# Mutating a nanobody against a halobacterial oxidoreductase

The target is an F420-dependent, PPOX-class oxidoreductase of the TIGR03618 family, from Halobacteria. The binder is a 122-residue nanobody with three binding loops, CDR1 to CDR3.

Target sequence: MASIPAEFQDLFEKQTFAHIATLLPNGAPHVTPVWIDYDADADRLLVNTERDRRKEKNVRNDPRVAVSMTDPDNPYRMLSVTGEVDELTTDGAREHIDELAQRYVGEDEYPNPIQTERVLVSIRPDHVSHFEG

Starting nanobody: QWQLVESGGGLVQAGGSLRLSCTASGFSVDDYAIGWYRQTAGNEREWVAFINDNGYTNYADSVKGRFTISRDNAKNTVYLQMNSLKPEDTAVYYCATGSDPILPNEKFVAYWGQGTPVTVSS

The predicted pose of the binder on its target:
Amino acid sequence: MASIPAEFQDLFEKQTFAHIATLLPNGAPHVTPVWIDYDADADRLLVNTERDRRKEKNVRNDPRVAVSMTDPDNPYRMLSVTGEVDELTTDGAREHIDELAQRYVGEDEYPNPIQTERVLVSIRPDHVSHFEG
Amino acid sequence: QWQLVESGGGLVQAGGSLRLSCTASGFSVDDYAIGWYRQTAGNEREWVAFINDNGYTNYADSVKGRFTISRDNAKNTVYLQMNSLKPEDTAVYYCATGSDPILPNEKFVAYWGQGTPVTVSS
């Protein structure tokens, strides 16, 4: 288990895009850009998705994930995490996506219809690498 | 290599219809969210519609009720059926895959097609 370095936690306070890799049922990688958050008290990366989206199904089948992100203000400043999903919950997930909408697009609420349930994905960091060029 | 290729654009009279196609290669369209965006000269691209990998759809208010997005997994293709076209629908239409969640903002798009022009005459 590893922690996100304090000097890189500012990435979770601005409009940083991350790419999350999950495993398809056949073992092939699946990667999409996502909004990213960090719960410093729990030391967990947070991704918000919807029930039955491909990444949500993937992590229910195999919890191994990787996340990569670059600083939107410095493309040579990077943070990468490998780890495992250790919680999937709907509790607080709607409030969380609304908080992310405020950060990323300046809206009080998430602007797209929610067709099923929001799912909050908690990722335990197992390995953290970072660099700044 | 991953590609998105649009087709089906052209000239049409107001009130008419067109069907746009977005064919993907290198990945399966049901593994990713696919959206349509459009751009008029001198303006930013605006989103039009999307279909998520779980099959759910959403539309911009300006096209709701007139446009329908759909997916044919066997042909690895997403369609945009555009009915009751208006001159203000004139634009270059792009298909794209991007962030999850998908949002009406082009900075969240990871891959764009090359675009297909649509002109609606009055």

The site on the target includes a charged stretch from Glu50 to Lys55, a strand carrying His30 to Val34, the aromatic residues Phe17 and Trp35, and a loop from Tyr110 to Thr116. Residues are numbered sequentially along each chain, without an antibody numbering scheme.

All structures and binding effects here come from computation rather than experiment. Each design mutates the baseline, meaning the best design so far, and is compared with it.

## Design 1: S99N

In which direction does S99N move binding?

Prediction: Downward. Binder Ser99, in CDR3, rests against target Pro33. With asparagine there, the nanobody cannot be placed confidently on the target. The larger side chain may fit poorly in this version of the loop.

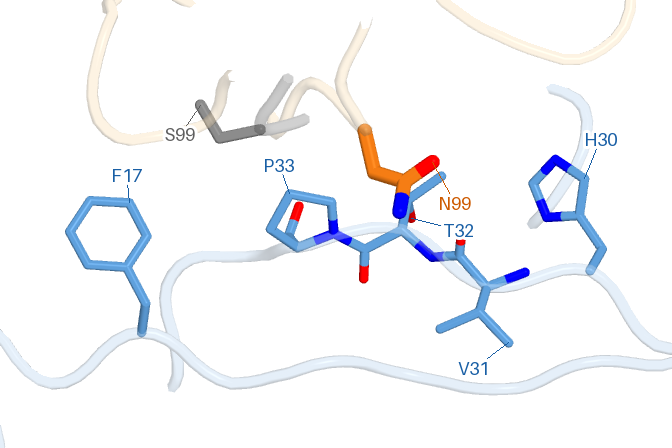
S99N overlaid on the baseline pose near target Thr32 and Pro33, with the old side chain gray, the new one orange and target residues blue. Here and below, any dashes link polar atoms that lie close in one sampled model; the discussion ignores those that don't recur across predictions.

## Design 2: Y32F and G98P

Would Y32F with G98P hurt how the binder sticks?

Prediction: Yes, the pair is expected to hurt. Binder Tyr32, in CDR1, lies against target His30 and Thr32, while Gly98 in CDR3 has no stable contact. The variant's pose is uncertain. Losing the hydroxyl or stiffening the loop with proline could each be responsible.

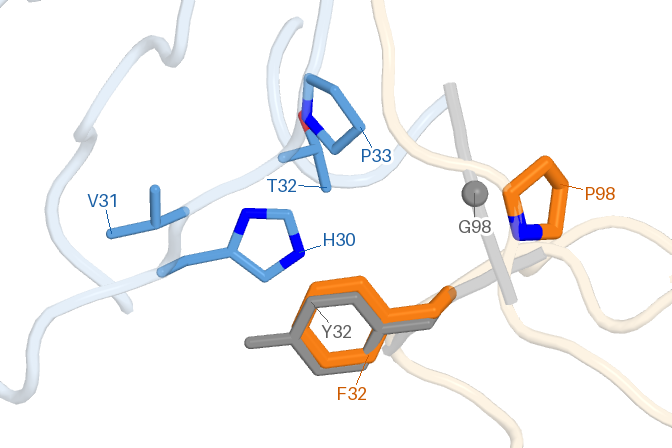
Y32F and G98P overlaid on the baseline pose beside target His30 to Pro33.

## Design 3: K107L

Should we expect K107L to bind less well than the baseline?

Prediction: Yes, weaker binding is anticipated. Binder Lys107, in CDR3, makes no consistent contact with the target, yet the leucine variant has no reliable pose. The contacts do not explain this loss.

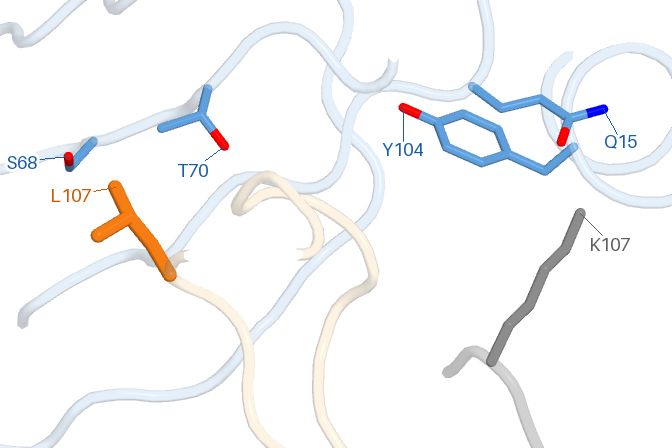
K107L overlaid on the baseline pose, with target Gln15, Ser68, Thr70 and Tyr104.

## Design 4: D53N and F108W

Does combining D53N and F108W gain or lose affinity?

Prediction: It loses modelled affinity. Binder Asp53, in CDR2, forms a salt bridge with target Arg53 and a hydrogen bond to the backbone of target Arg54. Binder Phe108, in CDR3, sits against target Phe17 and Val105. The variant gives up a charge, adds bulk and has no dependable pose, so the two effects cannot be separated here.

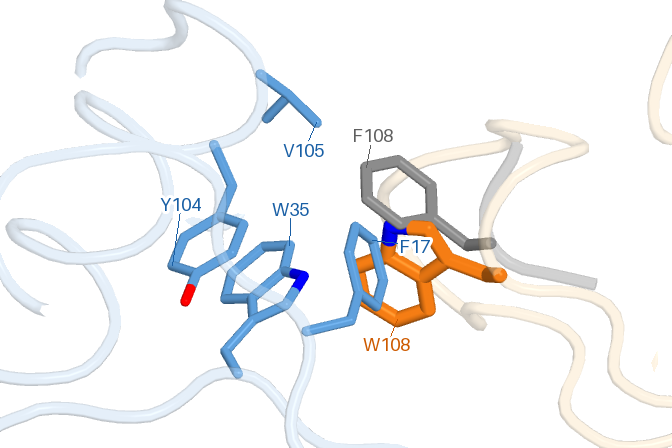
F108W overlaid on the baseline pose near target Phe17, Trp35 and Val105.

## Design 5: D53N

Would D53N alone make binding weaker or stronger?

Prediction: Weaker, most likely. Asparagine keeps roughly the shape of binder Asp53 but cannot form its salt bridge to target Arg53, and the pose becomes uncertain. This suggests that negative charge matters beside the target's arginines.

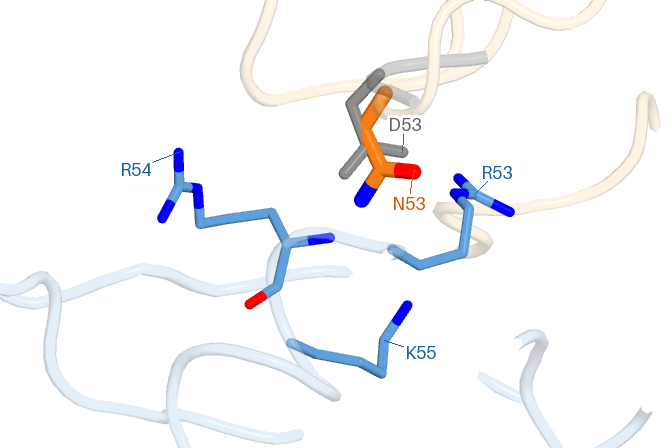
D53N overlaid on the baseline pose beside target Arg53, Arg54 and Lys55.

## Design 6: N52Q

True or false: N52Q boosts affinity?

Prediction: True, computed affinity goes up. Binder residue 52, in CDR2, leans on target Arg53 both before and after. Glutamine's extra methylene may let it settle better along the long arginine side chain, though the contact partner is unchanged. N52Q joins the baseline.

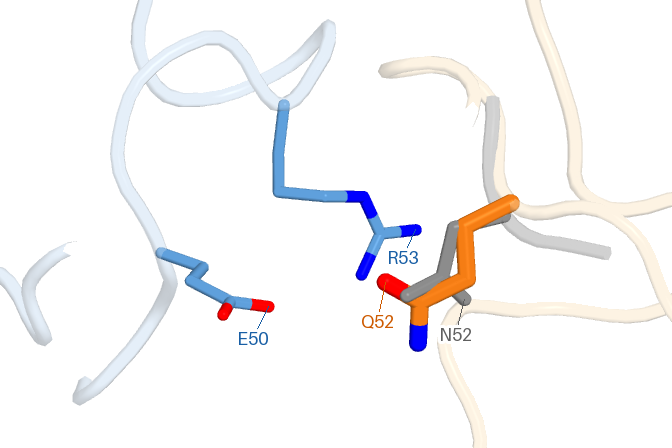
N52Q with target Glu50 and Arg53.

## Design 7: D53N and T57H

Which way does binding move with D53N and T57H?

Prediction: Sharply downward. Binder Asp53 again loses the charge that pairs with target Arg53, and no convincing pose emerges. Binder Thr57, in CDR2, only grazes target Gln115 in the baseline. D53N is unfavorable alone in design 5, but the histidine's share is unknown.

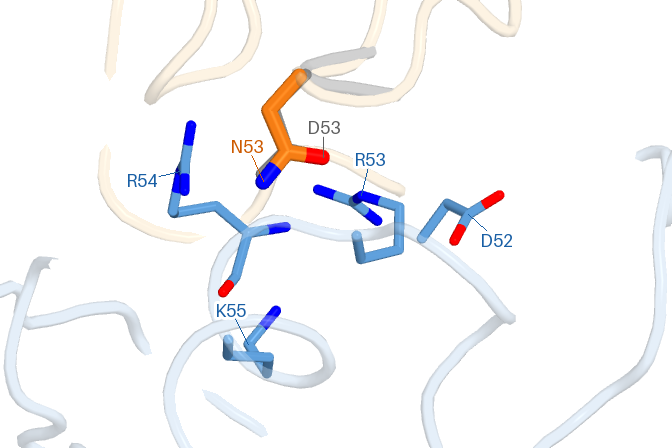
D53N overlaid on the baseline pose beside target Asp52 to Lys55.

## Design 8: Y32R

Would Y32R hurt the binder's hold on the target?

Prediction: Yes, it should hurt a great deal. The ring of binder Tyr32 lies against target His30 and Thr32, whereas the arginine variant has no trustworthy pose. A flexible, positive side chain is probably a poor substitute for that flat surface.

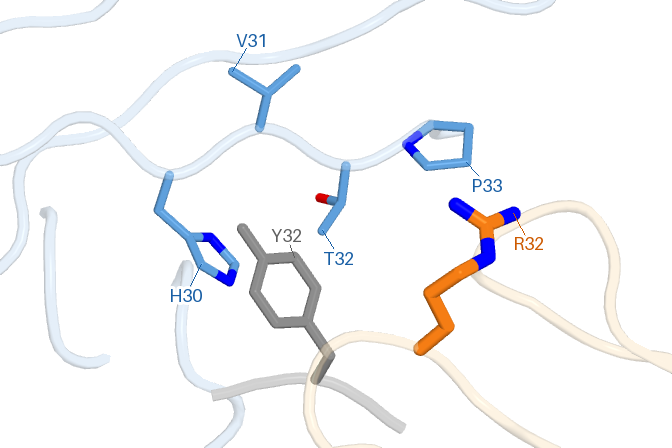
Y32R beside target His30, Val31, Thr32 and Pro33.

## Design 9: D53Q

Would one anticipate poorer binding from D53Q?

Prediction: Yes, much poorer binding is expected. Glutamine at binder position 53 leaves the pose unresolved. Like asparagine, it can form hydrogen bonds but no salt bridge with target Arg53, and extra reach apparently does not replace charge.

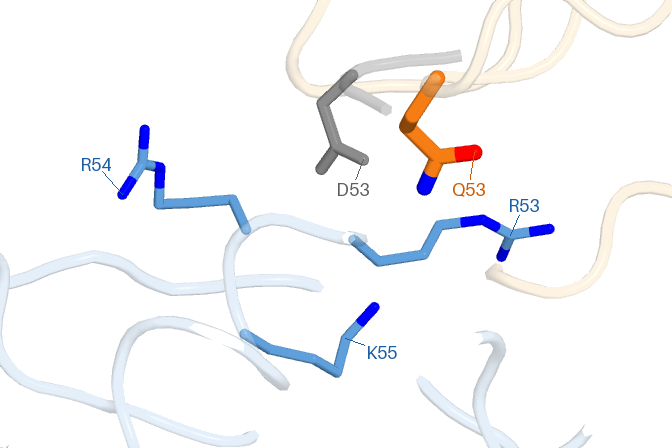
D53Q with target Arg53, Arg54 and Lys55.

## Design 10: Y56Q

Does Y56Q lose or gain affinity relative to the baseline?

Prediction: Neither, as computed affinity stays about level. Binder Tyr56, in CDR2, touches target Gln115 and Thr116, while glutamine keeps only the Gln115 contact. The tyrosine ring seems dispensable, but the mutation is not carried forward.

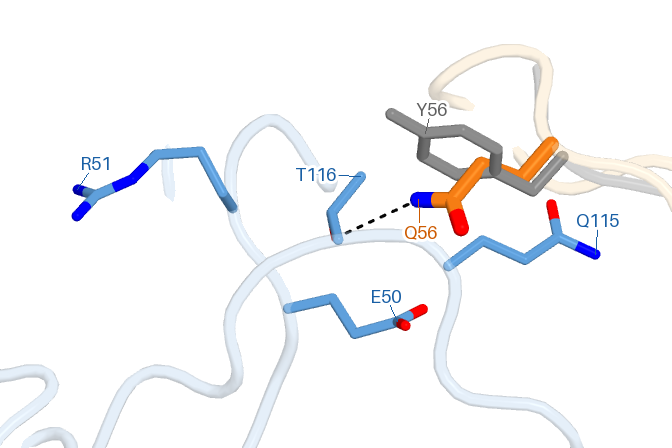
Y56Q with target Glu50, Arg51, Gln115 and Thr116.

## Design 11: N54R and I102S

Would N54R with I102S bind more weakly or more strongly?

Prediction: Far more weakly, most likely. In the baseline, binder Asn54 in CDR2 hydrogen-bonds to the backbone of target Arg51 and nestles against target Asp52 and Arg53. The backbone of binder Ile102, in CDR3, hydrogen-bonds to target Asn112. The variant cannot be placed reliably. Arginine may be crowded or repelled, and serine may alter CDR3.

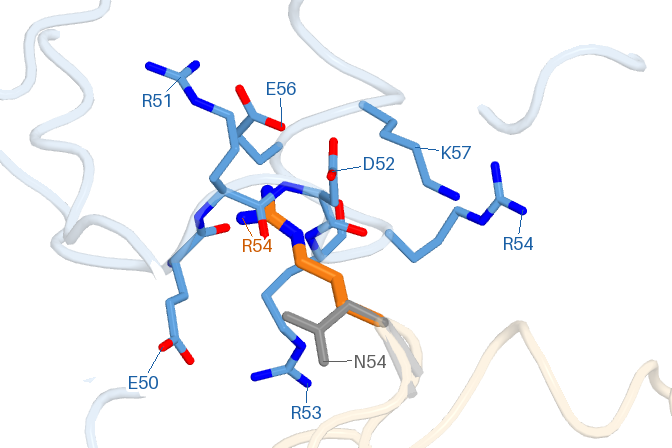
N54R overlaid on the baseline pose near target Arg51, Asp52 and Arg53.

## Design 12: N54K

True or false: N54K raises affinity?

Prediction: False, modelled affinity falls steeply. Lysine replaces the compact binder amide that bonds to the backbone of target Arg51, and no clear pose remains. A long, positive side chain seems ill suited to this arginine-rich stretch, which would also fit design 11.

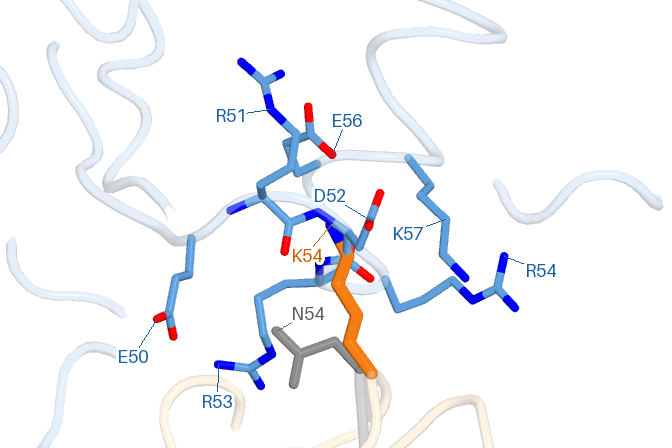
N54K overlaid on the baseline pose near target Arg51, Asp52 and Arg53.

## Design 13: P101D

In which direction does P101D shift binding?

Prediction: Upward. Binder Pro101, in CDR3, only brushes target Tyr110. Aspartate forms salt bridges with target Arg53, Lys55 and Arg118, touches and hydrogen-bonds to target Thr49, and uses its backbone to hydrogen-bond to Tyr110. Placing a carboxylate among these positive groups probably drives the gain.

The pose shifts too. Binder Ile102 trades its bond to target Asn112 for packing against Phe17 and Pro33. Target Arg53 gains a hydrogen bond with the backbone of binder Asp100 and loses its salt bridge with binder Asp53. P101D joins the baseline.

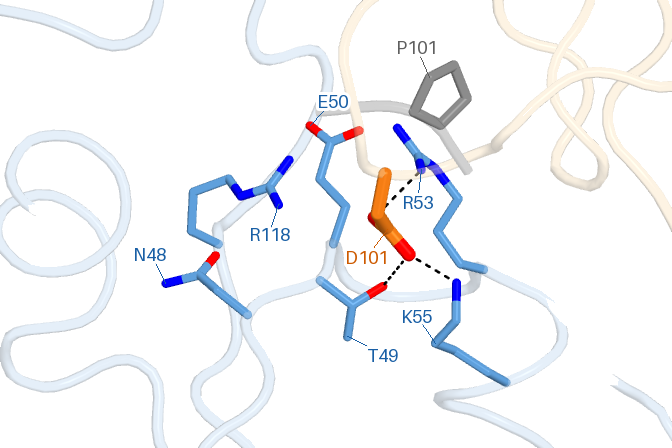
P101D among target Thr49, Arg53, Lys55 and Arg118, with the earlier binder laid onto the variant's pose.

## Design 14: D100W

Would D100W harm binding?

Prediction: Yes, severe harm is expected. Binder Asp100, in CDR3, has a salt bridge to target Lys55 as well as its backbone bond to Arg53. Tryptophan finds no lasting contact, and neighboring Asp101 loses hold of target Thr49 and Arg118. Binder Asp53 regains its salt bridge, but that apparently cannot compensate.

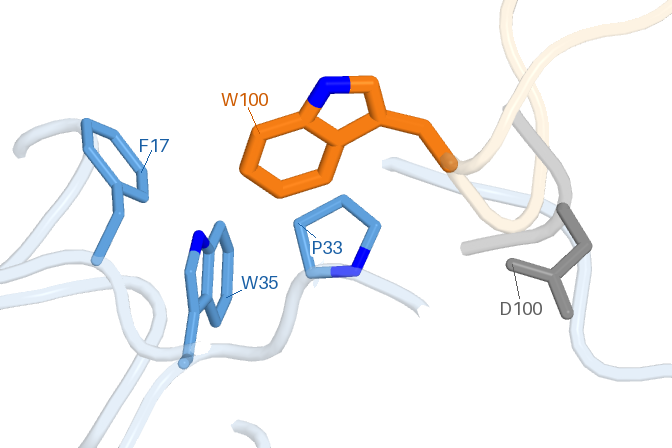
D100W with target Phe17, Pro33 and Trp35, with the earlier binder laid onto the variant's pose.

## Design 15: Y56H and S99N

Should we expect Y56H with S99N to bind less well?

Prediction: No, better binding is anticipated. Binder His56 keeps tyrosine's contacts with target Gln115 and Thr116 and adds a hydrogen bond to target Glu50. Binder Asn54 also gains a bond to Glu50, while binder residue 99 loses its contact with target Pro33.

The new bonds are a plausible cause, especially as S99N alone is unfavorable in design 1. However, the pose has since changed and neither mutation is tested alone on this baseline. Both are carried forward.

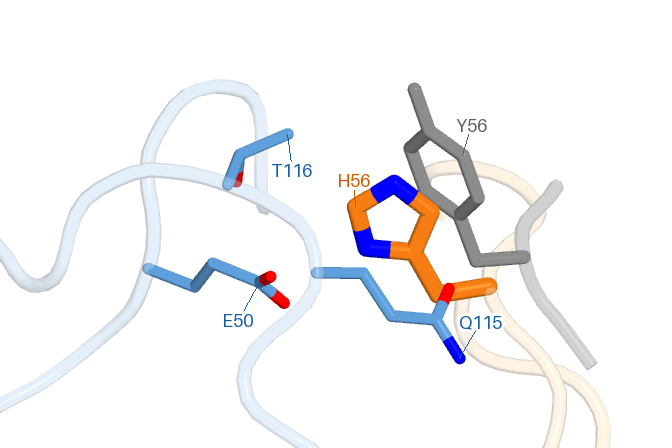
Y56H with target Glu50, Gln115 and Thr116.

## Design 16: Q52Y

Is affinity gained or lost with Q52Y?

Prediction: It is gained in the model. Binder Tyr52 rests on target Arg53, as glutamine does, and its ring may give the arginine a broader surface or a cation–π interaction. The gain comes despite binder Tyr32 losing contact with target Thr32, and binder Leu103 with target Asn112. Q52Y joins the baseline.

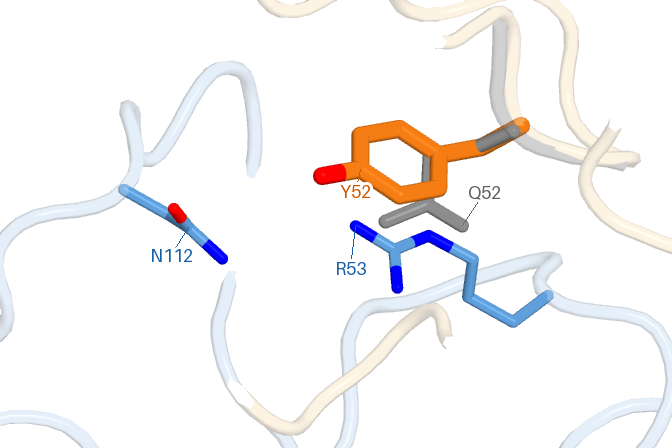
Q52Y with target Arg53 and Asn112.

## Design 17: D53N

On this baseline, would D53N bind more weakly or more strongly?

Prediction: Much more weakly, most likely. Binder Asn53 still touches target Arg53 but loses both the packing against target Arg54 and the hydrogen bond to its backbone. Binder Asn54 also slips off target Arg53. Asp53 has no salt bridge in this baseline, so its value probably extends to accepting that hydrogen bond in a generally positive neighborhood.

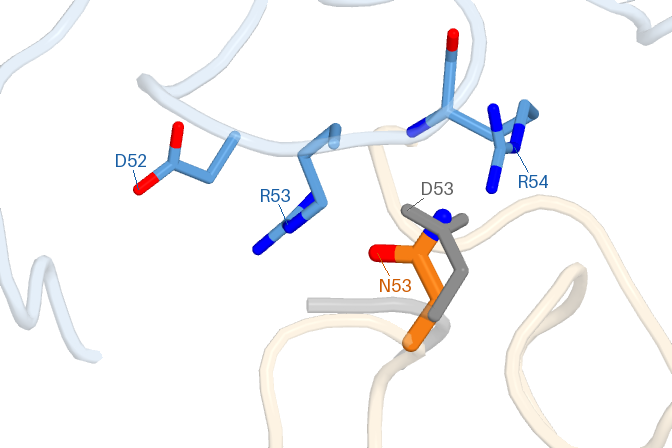
D53N beside target Asp52, Arg53 and Arg54.

## Design 18: Y32R and I102Y

True or false: Y32R with I102Y increases affinity?

Prediction: False, computed affinity drops sharply. Binder Tyr32 touches target His30, and binder Ile102 fits against target Phe17, Pro33, Val34 and Trp35. The variant's placement is uncertain. Given design 8, Y32R could account for the loss. Tyrosine may also crowd the hydrophobic patch, but I102Y is never tested alone.

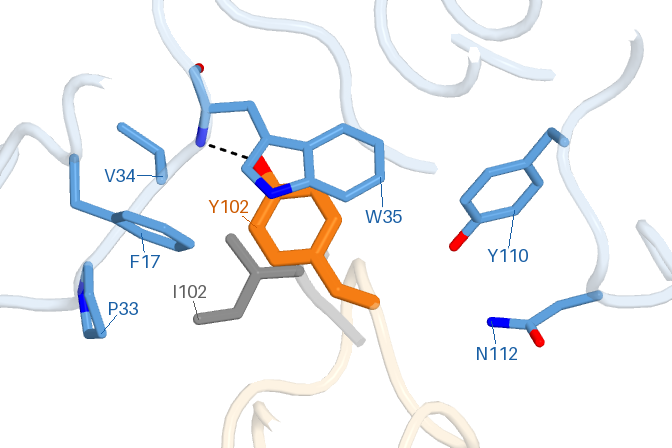
I102Y with target Phe17, Pro33, Val34 and Trp35.

## The final design: N52Y, Y56H, S99N and P101D

Design 16 is the best overall, with position 52 reaching tyrosine by way of glutamine. It is predicted to bind far better than the starting nanobody, and its interface is modelled with confidence.

Final sequence: QWQLVESGGGLVQAGGSLRLSCTASGFSVDDYAIGWYRQTAGNEREWVAFIYDNGHTNYADSVKGRFTISRDNAKNTVYLQMNSLKPEDTAVYYCATGNDDILPNEKFVAYWGQGTPVTVSS

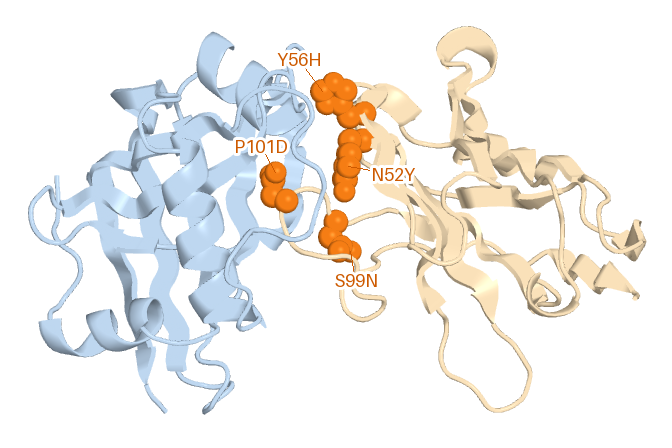
The final complex, with the target pale blue, the binder pale orange and the side chains that differ from the start as orange spheres.

## What this target wants from a binder

The predictions favor short, acidic side chains facing the target's Arg53, Arg54, Lys55 and Arg118. Binder Asp53, Asp100 and Asp101 are each supported by single mutations. Binder Asp31 also pairs with target Arg54, though it is never varied.

Around these charges, they favor tyrosine at binder position 52 against target Arg53 and at position 32 against target His30. Binder Asn54 and His56 supply hydrogen bonds to target Glu50. Binder Ile102, Leu103 and Phe108 cover the hydrophobic patch around target Phe17, Pro33 and Trp35, suggesting that they should stay nonpolar, although none is mutated alone.

The predictions disfavor neutral amides at binder position 53, long positive side chains at 32 or 54, tryptophan at 100 and, for unclear reasons, leucine at 107.